Q: The target is a PadR family transcriptional regulator from Bdellovibrionales: MLIDKELIKGSSKTVILQLLSKKGMHGYELSSQIKSLTQGAIEISEGTIYPTLHSLEADGYIESQWAESEGKRKRKVYKITSSGRKLLKERKASWNDFLKAMQSLLPVKSNILEA

The starting design is a 94-residue minibinder: SRAEELRREARRIRREMRAILDEFYAKRRRINESGDRALRATDDEDEREHTRDSVDVLMIFLPGGAFEKLSRLLRRLLRVLREAEEEERRERRQ

A model of the two together, with the target as the first chain:
Amino acid sequence: MLIDKELIKGSSKTVILQLLSKKGMHGYELSSQIKSLTQGAIEISEGTIYPTLHSLEADGYIESQWAESEGKRKRKVYKITSSGRKLLKERKASWNDFLKAMQSLLPVKSNILEA
Amino acid sequence: SRAEELRREARRIRREMRAILDEFYAKRRRINESGDRALRATDDEDEREHTRDSVDVLMIFLPGGAFEKLSRLLRRLLRVLREAEEEERRERRQ
């Protein structure tokens, strides 16, 4: 998959919310999951992941709890909140609404509508 | 005429926007087709769930810069169309 690294920044919050909507995770698990799910095409560094997590937590979209991981170090487990689920839904819907508006302005049969 | 030039510019902008949308939909189709093939290739529920999650994540990244570029082109298109309408009204009064 050929996704431009510059474009990754705009999607980081949404991807993190998407993954946390399935289960609580540590920050390093999020980075690893994104790499796995994109077959290595997209890597979001810890230097990007943790500031994004802090921003989401400060805004109330996720919460964290210290937990023992692997029996050695305490690490935060992050979980999505109800506000976070609402934001995730809104972000996904926003793109779809934009596409609908574009279709009405481009009176086109050129839409390579979903195969 | 000036109005005709503005209408030609609007058509150029529309063509550029269409090309961006066509590329987006082509990429979306490829992601869906790849996911469908992977799901058909396995009965393992862990692999199937991983495939569904992969498609979901790839779809989140898919818009990329297209949203920003289309938004800029839309604003420019609306401006050009407004100017063309005003120019046409002025030309009718003459």
């Amino acid at each position: 998959m050929l996704i431009d690294k510059e474009l990754i920044k705009g999607s980081s919050k949404t991807v993190i919310l998407q993954l946390l909507s399935k289960k609580g995770m540590h920050g390093y698990e999020l980075s690893s999951q994104i790499k796995s799910l994109t077959q290595g095409a997209i890597e979001i560094s810890e230097g990007t992941i943790y500031p994004t997590l802090h921003s989401l937590e400060a805004d109330g979209y996720i919460e964290s709890q210290w937990a023992e991981s692997e029996g050695k170090r305490k690490r935060k487990v992050y979980k999505i909140t109800s506000s976070g689920r609402k934001l995730l839904k809104e972000r996904k819907a926003s793109w779809n609404d934009f596409l609908k508006a574009m279709q009405s302005l481009l009176p086109v049969k050129s839409n390579i509508l979903e195969a | 005429s000036r109005a005709e030039e503005l209408r030609r510019e609007a058509r150029r902008i529309r063509r550029e926007m269409r090309a961006i949308l066509d590329e987006f939909y082509a990429k979306r189709r490829r992601i869906n087709e790849s996911g469908d093939r992977a799901l058909r290739a396995t009965d393992d529920e862990d692999e199937r769930e991983h495939t569904r999650d992969s498609v979901d994540v790839l779809m989140i990244f898919l818009p990329g810069g297209a949203f920003e570029k289309l938004s800029r082109l839309l604003r420019r298109l609306l401006r050009v169309l407004r100017e063309a309408e005003e120019e046409e009204r002025r030309e009718r009064r003459q």

Where do they meet?

A: All structures and binding changes here come from computation, not measurement. The binder's first helix lies against target Trp95, Leu99, Met102 and Leu106. Its second helix shares that surface and extends past a hydrophobic pocket around target Val15 to Leu37 and Lys22.

Q: What's the verdict on binder phenylalanine 61 to glutamate with phenylalanine 67 to serine?

A: Phe61 fills that pocket, and Phe67 rests on target Trp95 and Phe98. The prediction is unfavourable, with weaker binding than the start. Glu61 keeps only target Val15 and Ile42, and Ser67 only Trp95. Burying a charge and shrinking a side chain probably both cost something.

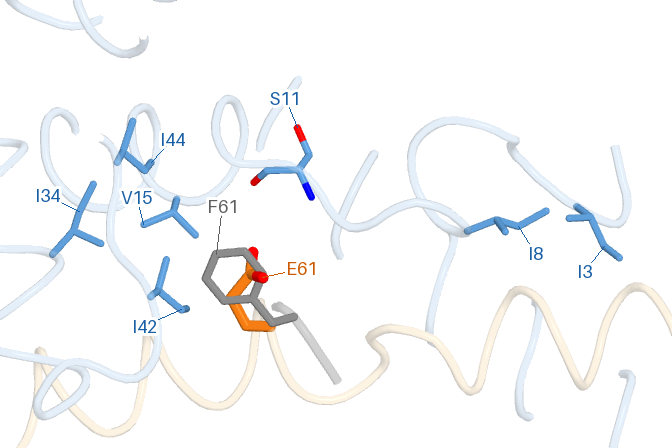
Phenylalanine 61 (gray) to glutamate (orange), with target residues including Ile8, Val15 and Ile42 in blue. The close-ups each come from a single predicted structure, whose polar contacts are dashed; the text goes by what most predictions agree on, which may be fewer bonds.

Q: With aspartate 53 to glycine and serine 54 to aspartate, is the mutant stronger than the running best?

A: Asp53 forms a salt bridge with target Lys22, and Ser54 hydrogen-bonds to the target's Leu37 backbone. No, it is predicted to be far weaker. No reliable pose emerges, perhaps because both polar anchors go and glycine loosens the helix.

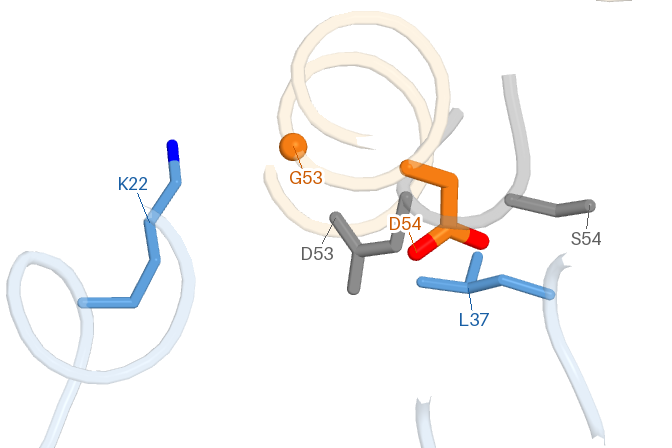
Aspartate 53 to glycine and serine 54 to aspartate, with target Lys22 and Leu37.

Q: Is the binder worse after arginine 14 to tryptophan and leucine 21 to glycine?

A: Both original residues touch target Leu106. Yes, modelled binding is worse. Trp14 adds target Leu113, but Gly21 makes no lasting contact, and binder Met17 leaves Leu106. The missing leucine may outweigh the added ring.

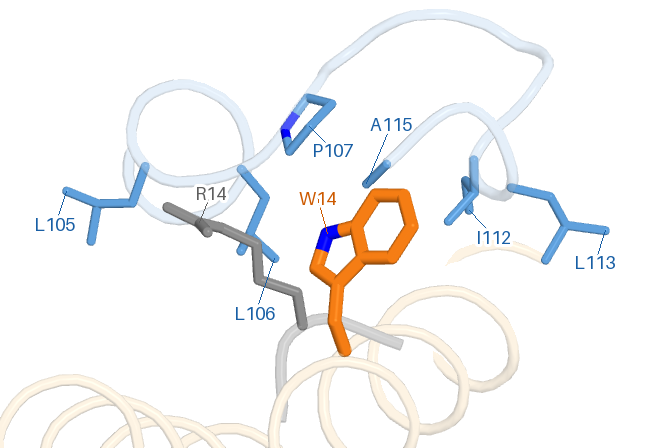
Arginine 14 to tryptophan, with target Leu106 and Leu113.

Q: Should phenylalanine 24 to tyrosine with phenylalanine 67 to histidine count as a gain of binding?

A: Phe24 meets target Trp95 and Leu99, while Phe67 meets Trp95 and Phe98. Yes, the mutant gains predicted binding and becomes the running best. Both new rings keep those partners, and Tyr24 adds a hydrogen bond to Trp95. Polar rings seem to suit this patch, though neither edit is tested alone.

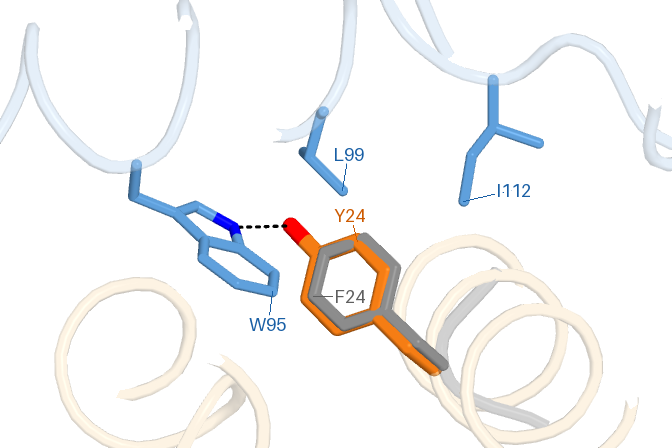
Phenylalanine 24 to tyrosine, with target Trp95 and Leu99.

Q: What's the verdict on tyrosine 24 to aspartate with leucine 58 to phenylalanine?

A: Tyr24 lies on target Trp95 and Leu99, and Leu58 on Thr38. Very unfavourable, with much weaker computed binding. Asp24 still bonds to Trp95 but loses Leu99, Phe58 stays on Thr38, and the binder shifts. A short, charged side chain probably covers this hydrophobic surface poorly.

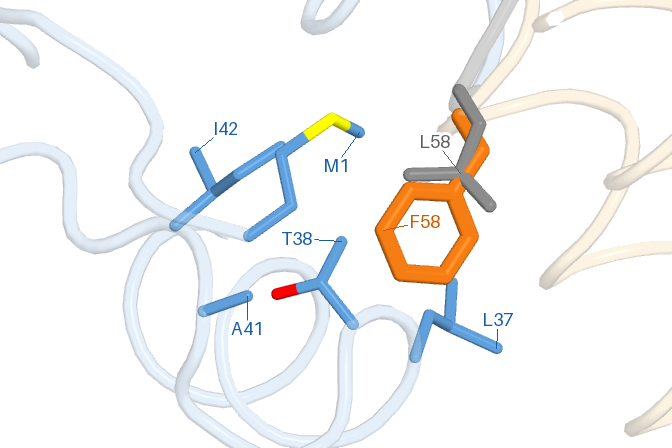
Leucine 58 to phenylalanine, with target Leu37, Thr38 and Ile42.

Q: Do arginine 14 to glutamine and leucine 21 to valine make a stronger binder?

A: Both old residues touch target Leu106, and Leu21 also reaches Met102. No, the prediction is equivalent, so neither edit is kept. Gln14 only grazes the target, while Val21 meets target Gln103. Unlike glycine, valine may preserve enough packing.

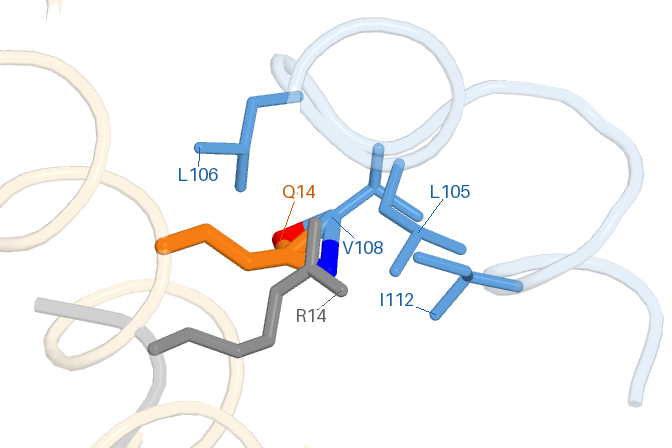
Arginine 14 to glutamine, with target Leu105 and Leu106.

Q: Is binding worse after arginine 28 to tyrosine and valine 57 to tyrosine?

A: Arg28 hardly reaches the target, whereas Val57 sits against target Val15 and Leu37. Yes, it is predicted to be far worse. Tyr28 finds no stable partner, Tyr57 meets target Gln18, Leu19 and Leu37, and the binder moves. The ring at 57 is probably too bulky for the original fit.

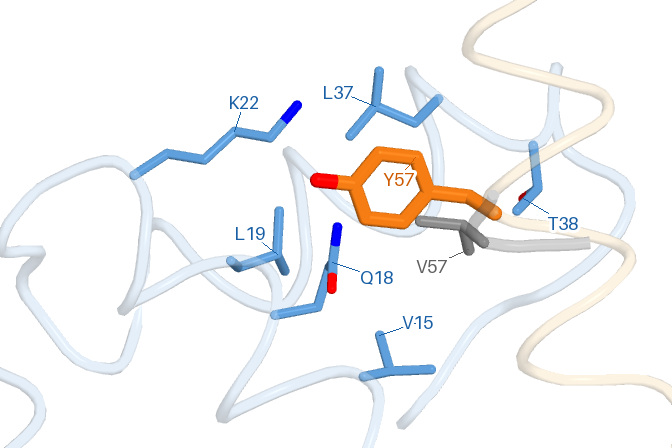
Valine 57 to tyrosine, with target Val15, Gln18, Leu19 and Leu37.

Q: Do glutamate 49 to proline and serine 54 to asparagine give a gain of binding?

A: Glu49 pairs with target Lys22, and Ser54 bonds to the Leu37 backbone. No, the computed loss is large. Both links disappear, and Asn54 bonds to target Gln18 in a shifted pose. Proline may distort the helix, and asparagine may not fit where serine does.

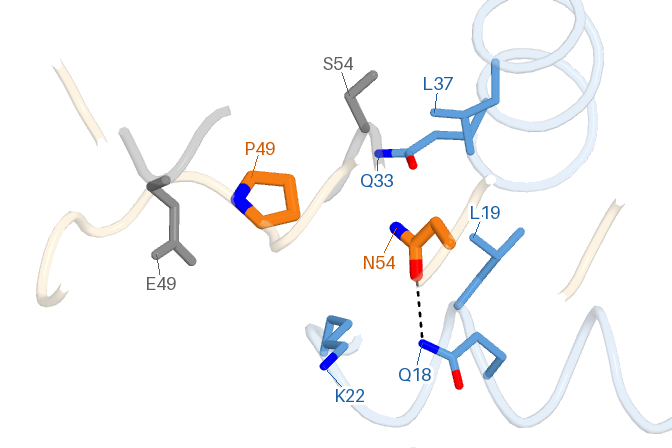
Serine 54 to asparagine and glutamate 49 to proline near target Gln18, Lys22 and Leu37, with the old binder overlaid on the new pose.

Q: What's the verdict on leucine 70 to valine with serine 71 to threonine?

A: Leu70 rests on target Phe98, which Ser71 only brushes. Neutral: predicted binding is about unchanged, and the running best stands. Val70 touches target Phe98 and Met102, while Thr71 stays marginal. Lost contacts on the binder's first helix may offset the addition.

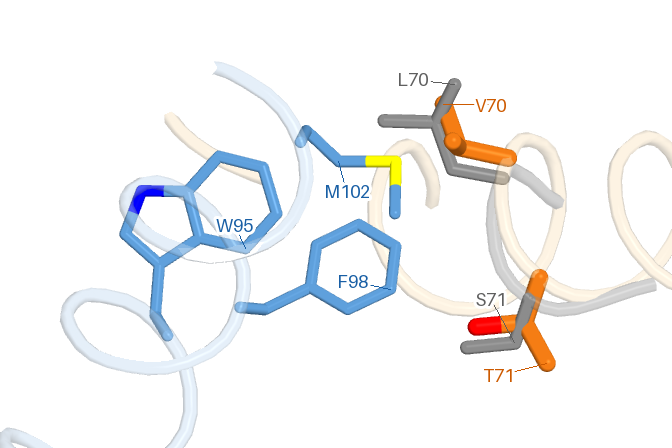
Leucine 70 to valine and serine 71 to threonine, with target Phe98 and Met102.

Q: Is the mutant with phenylalanine 61 to leucine and histidine 67 to phenylalanine stronger?

A: Phe61 occupies the target's Val15 pocket, and His67 lies on Trp95 and Phe98. No, it is modelled as equivalent and isn't kept. Phe67 retains both partners, while Leu61 touches only Val15. The contacts don't explain why that costs so little, though leucine is still hydrophobic.

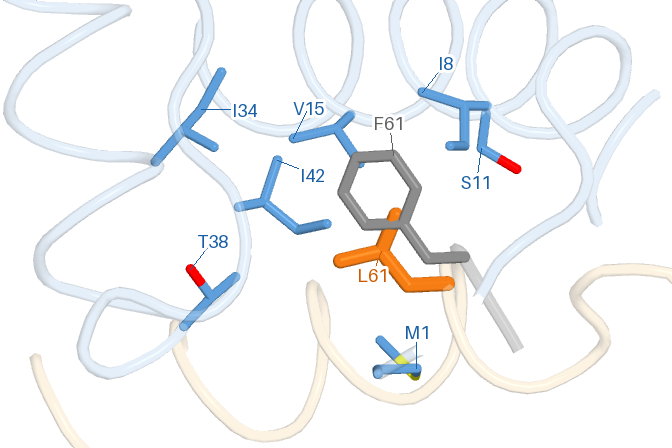
Phenylalanine 61 to leucine, with target Val15, Ile34 and Ile42.

Q: Is the binder worse after leucine 58 to proline and leucine 70 to isoleucine?

A: The leucines touch target Thr38 and Phe98, respectively. Yes, it is expected to bind worse. Those contacts survive and Ile70 adds target Met102, but binder His50 and Ser54 lose their hydrogen bonds to the target. Proline plausibly disturbs the helix carrying them.

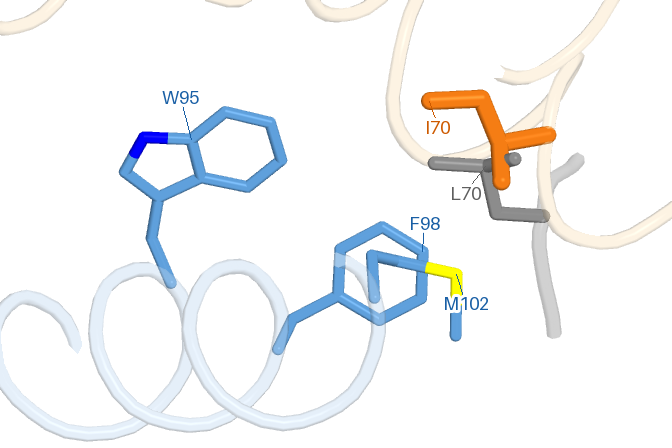
Leucine 70 to isoleucine, with target Trp95, Phe98 and Met102.

Q: Should tyrosine 25 to leucine with proline 63 to lysine be considered a gain?

A: Tyr25 contacts target Leu99 and Ile112, and Pro63 contacts Trp95. Yes, predicted binding improves, and both edits join the running best. Leu25 merely skims target Gln103, which binder Leu21 now meets, and Lys63 stays on Trp95. Removing a helical proline may help, but its share isn't isolated.

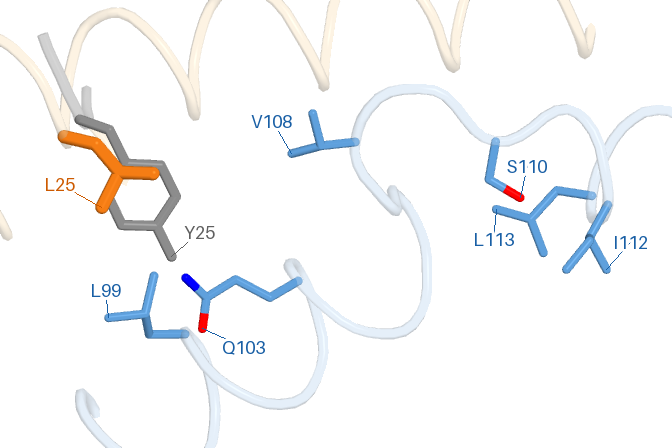
Tyrosine 25 to leucine, with target Leu99, Gln103 and Ile112.

Q: What's the verdict on arginine 15 to tyrosine with glycine 65 to glutamate?

A: Arg15 has no regular partner, and Gly65 grazes target Leu7. The prediction is neutral, so neither edit is carried forward. Glu65 settles against Leu7, while Tyr15 stays unengaged. Both positions seem peripheral.

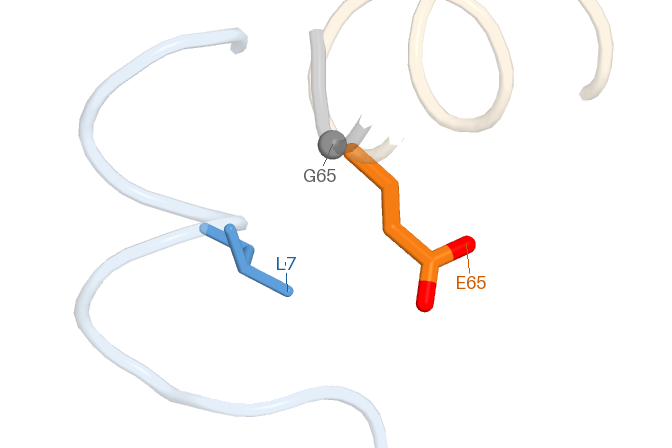
Glycine 65 to glutamate, with target Leu7.

Q: Do isoleucine 60 to leucine and leucine 70 to isoleucine strengthen binding?

A: Ile60 lies against target Thr14, Val15 and Gln18, and Leu70 against Phe98 and Met102. No, computed binding is weaker. Those partners remain, and the Leu60 backbone even bonds to target Ser11, so contacts don't explain the loss. Side-chain branching may matter, as both mutants carrying Ile70 fall behind.

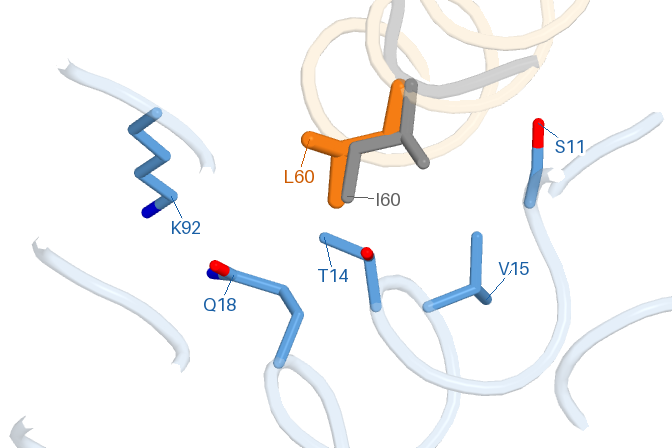
Isoleucine 60 to leucine, with target Ser11, Thr14, Val15 and Gln18.

Q: Is the binder worse after lysine 27 to valine and leucine 58 to lysine?

A: Lys27 makes no lasting contact, and Leu58 touches target Thr38. No, it is predicted to bind better and becomes the running best. Val27 remains unengaged, while Lys58 keeps Thr38 and hydrogen-bonds to target Gln39. Lysine's hydrocarbon stem and charged tip may suit this polar edge. Other contacts change too, including binder Tyr24 losing target Trp95, so the cause is uncertain.

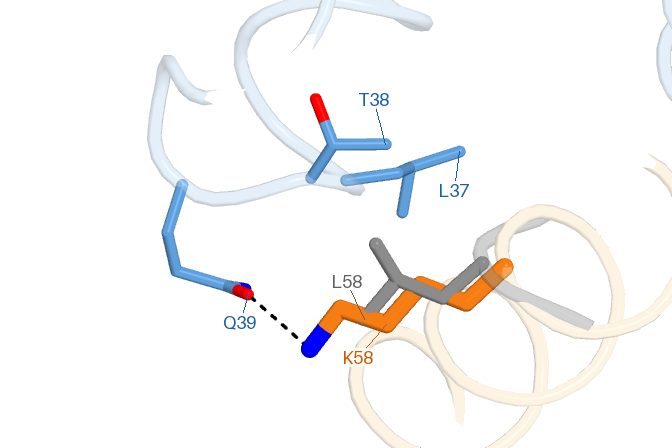
Leucine 58 to lysine, with target Thr38 and Gln39.

Q: Do glutamate 23 to leucine and histidine 67 to glutamate give a gain of binding?

A: Glu23 touches target Leu2, and His67 touches Trp95 and Phe98. No, the mutant loses predicted binding. The replacements keep those partners, but binder Ile60 loses target Lys92 and Trp95. A carboxylate probably suits the aromatic patch less than a ring does.

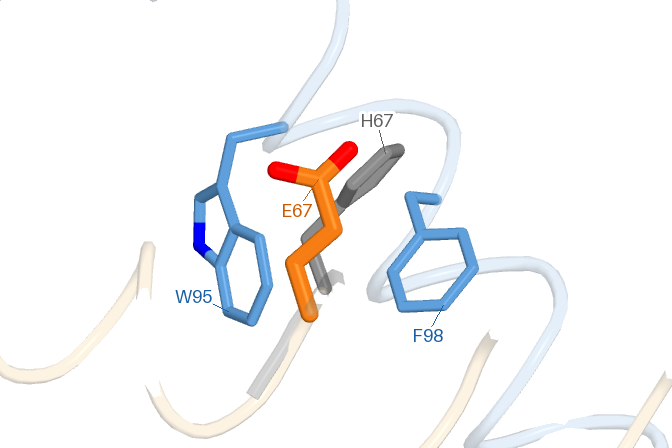
Histidine 67 to glutamate, with target Trp95 and Phe98.

Q: Which design is best overall?

A: The one carrying Tyr24, Leu25, Val27, Lys58, Lys63 and His67. Its interface is confidently modelled, and its predicted binding is far better than the start's: SRAEELRREARRIRREMRAILDEYLAVRRRINESGDRALRATDDEDEREHTRDSVDVKMIFLKGGAHEKLSRLLRRLLRVLREAEEEERRERRQ

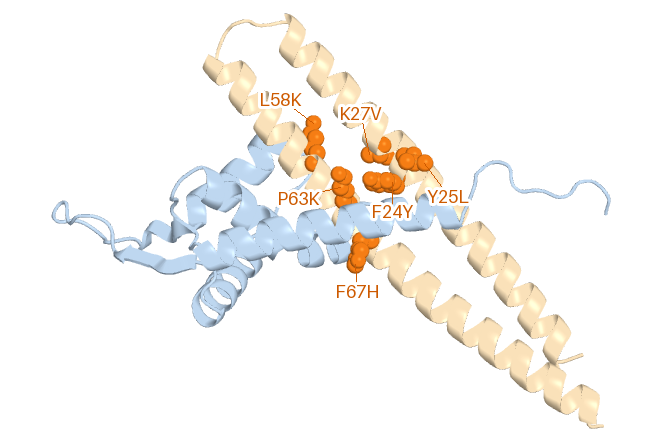
The final complex, with the target pale blue, the binder pale orange and side chains that differ from the start as orange spheres.

Q: What does this target want from a binder?

A: The edits come in pairs, so single-position preferences are inferences. The predictions favour a hydrophobic centre: compact Val57, Ile60, and phenylalanine or perhaps leucine at 61 in the target's Val15 pocket. Along target Trp95 to Leu106, they favour rings at binder positions 24 and 67, lysine over proline at 63, and leucine or valine at 21 and 70.

At the polar edge, they favour acidic residues at 49 and 53 facing target Lys22, Ser54 against the Leu37 backbone, and Lys58 reaching Gln39. They disfavour acidic residues at 24, 61 or 67, larger side chains at 54 or 57, glycine at 21 or 53, proline in the second helix, and possibly isoleucine at 70.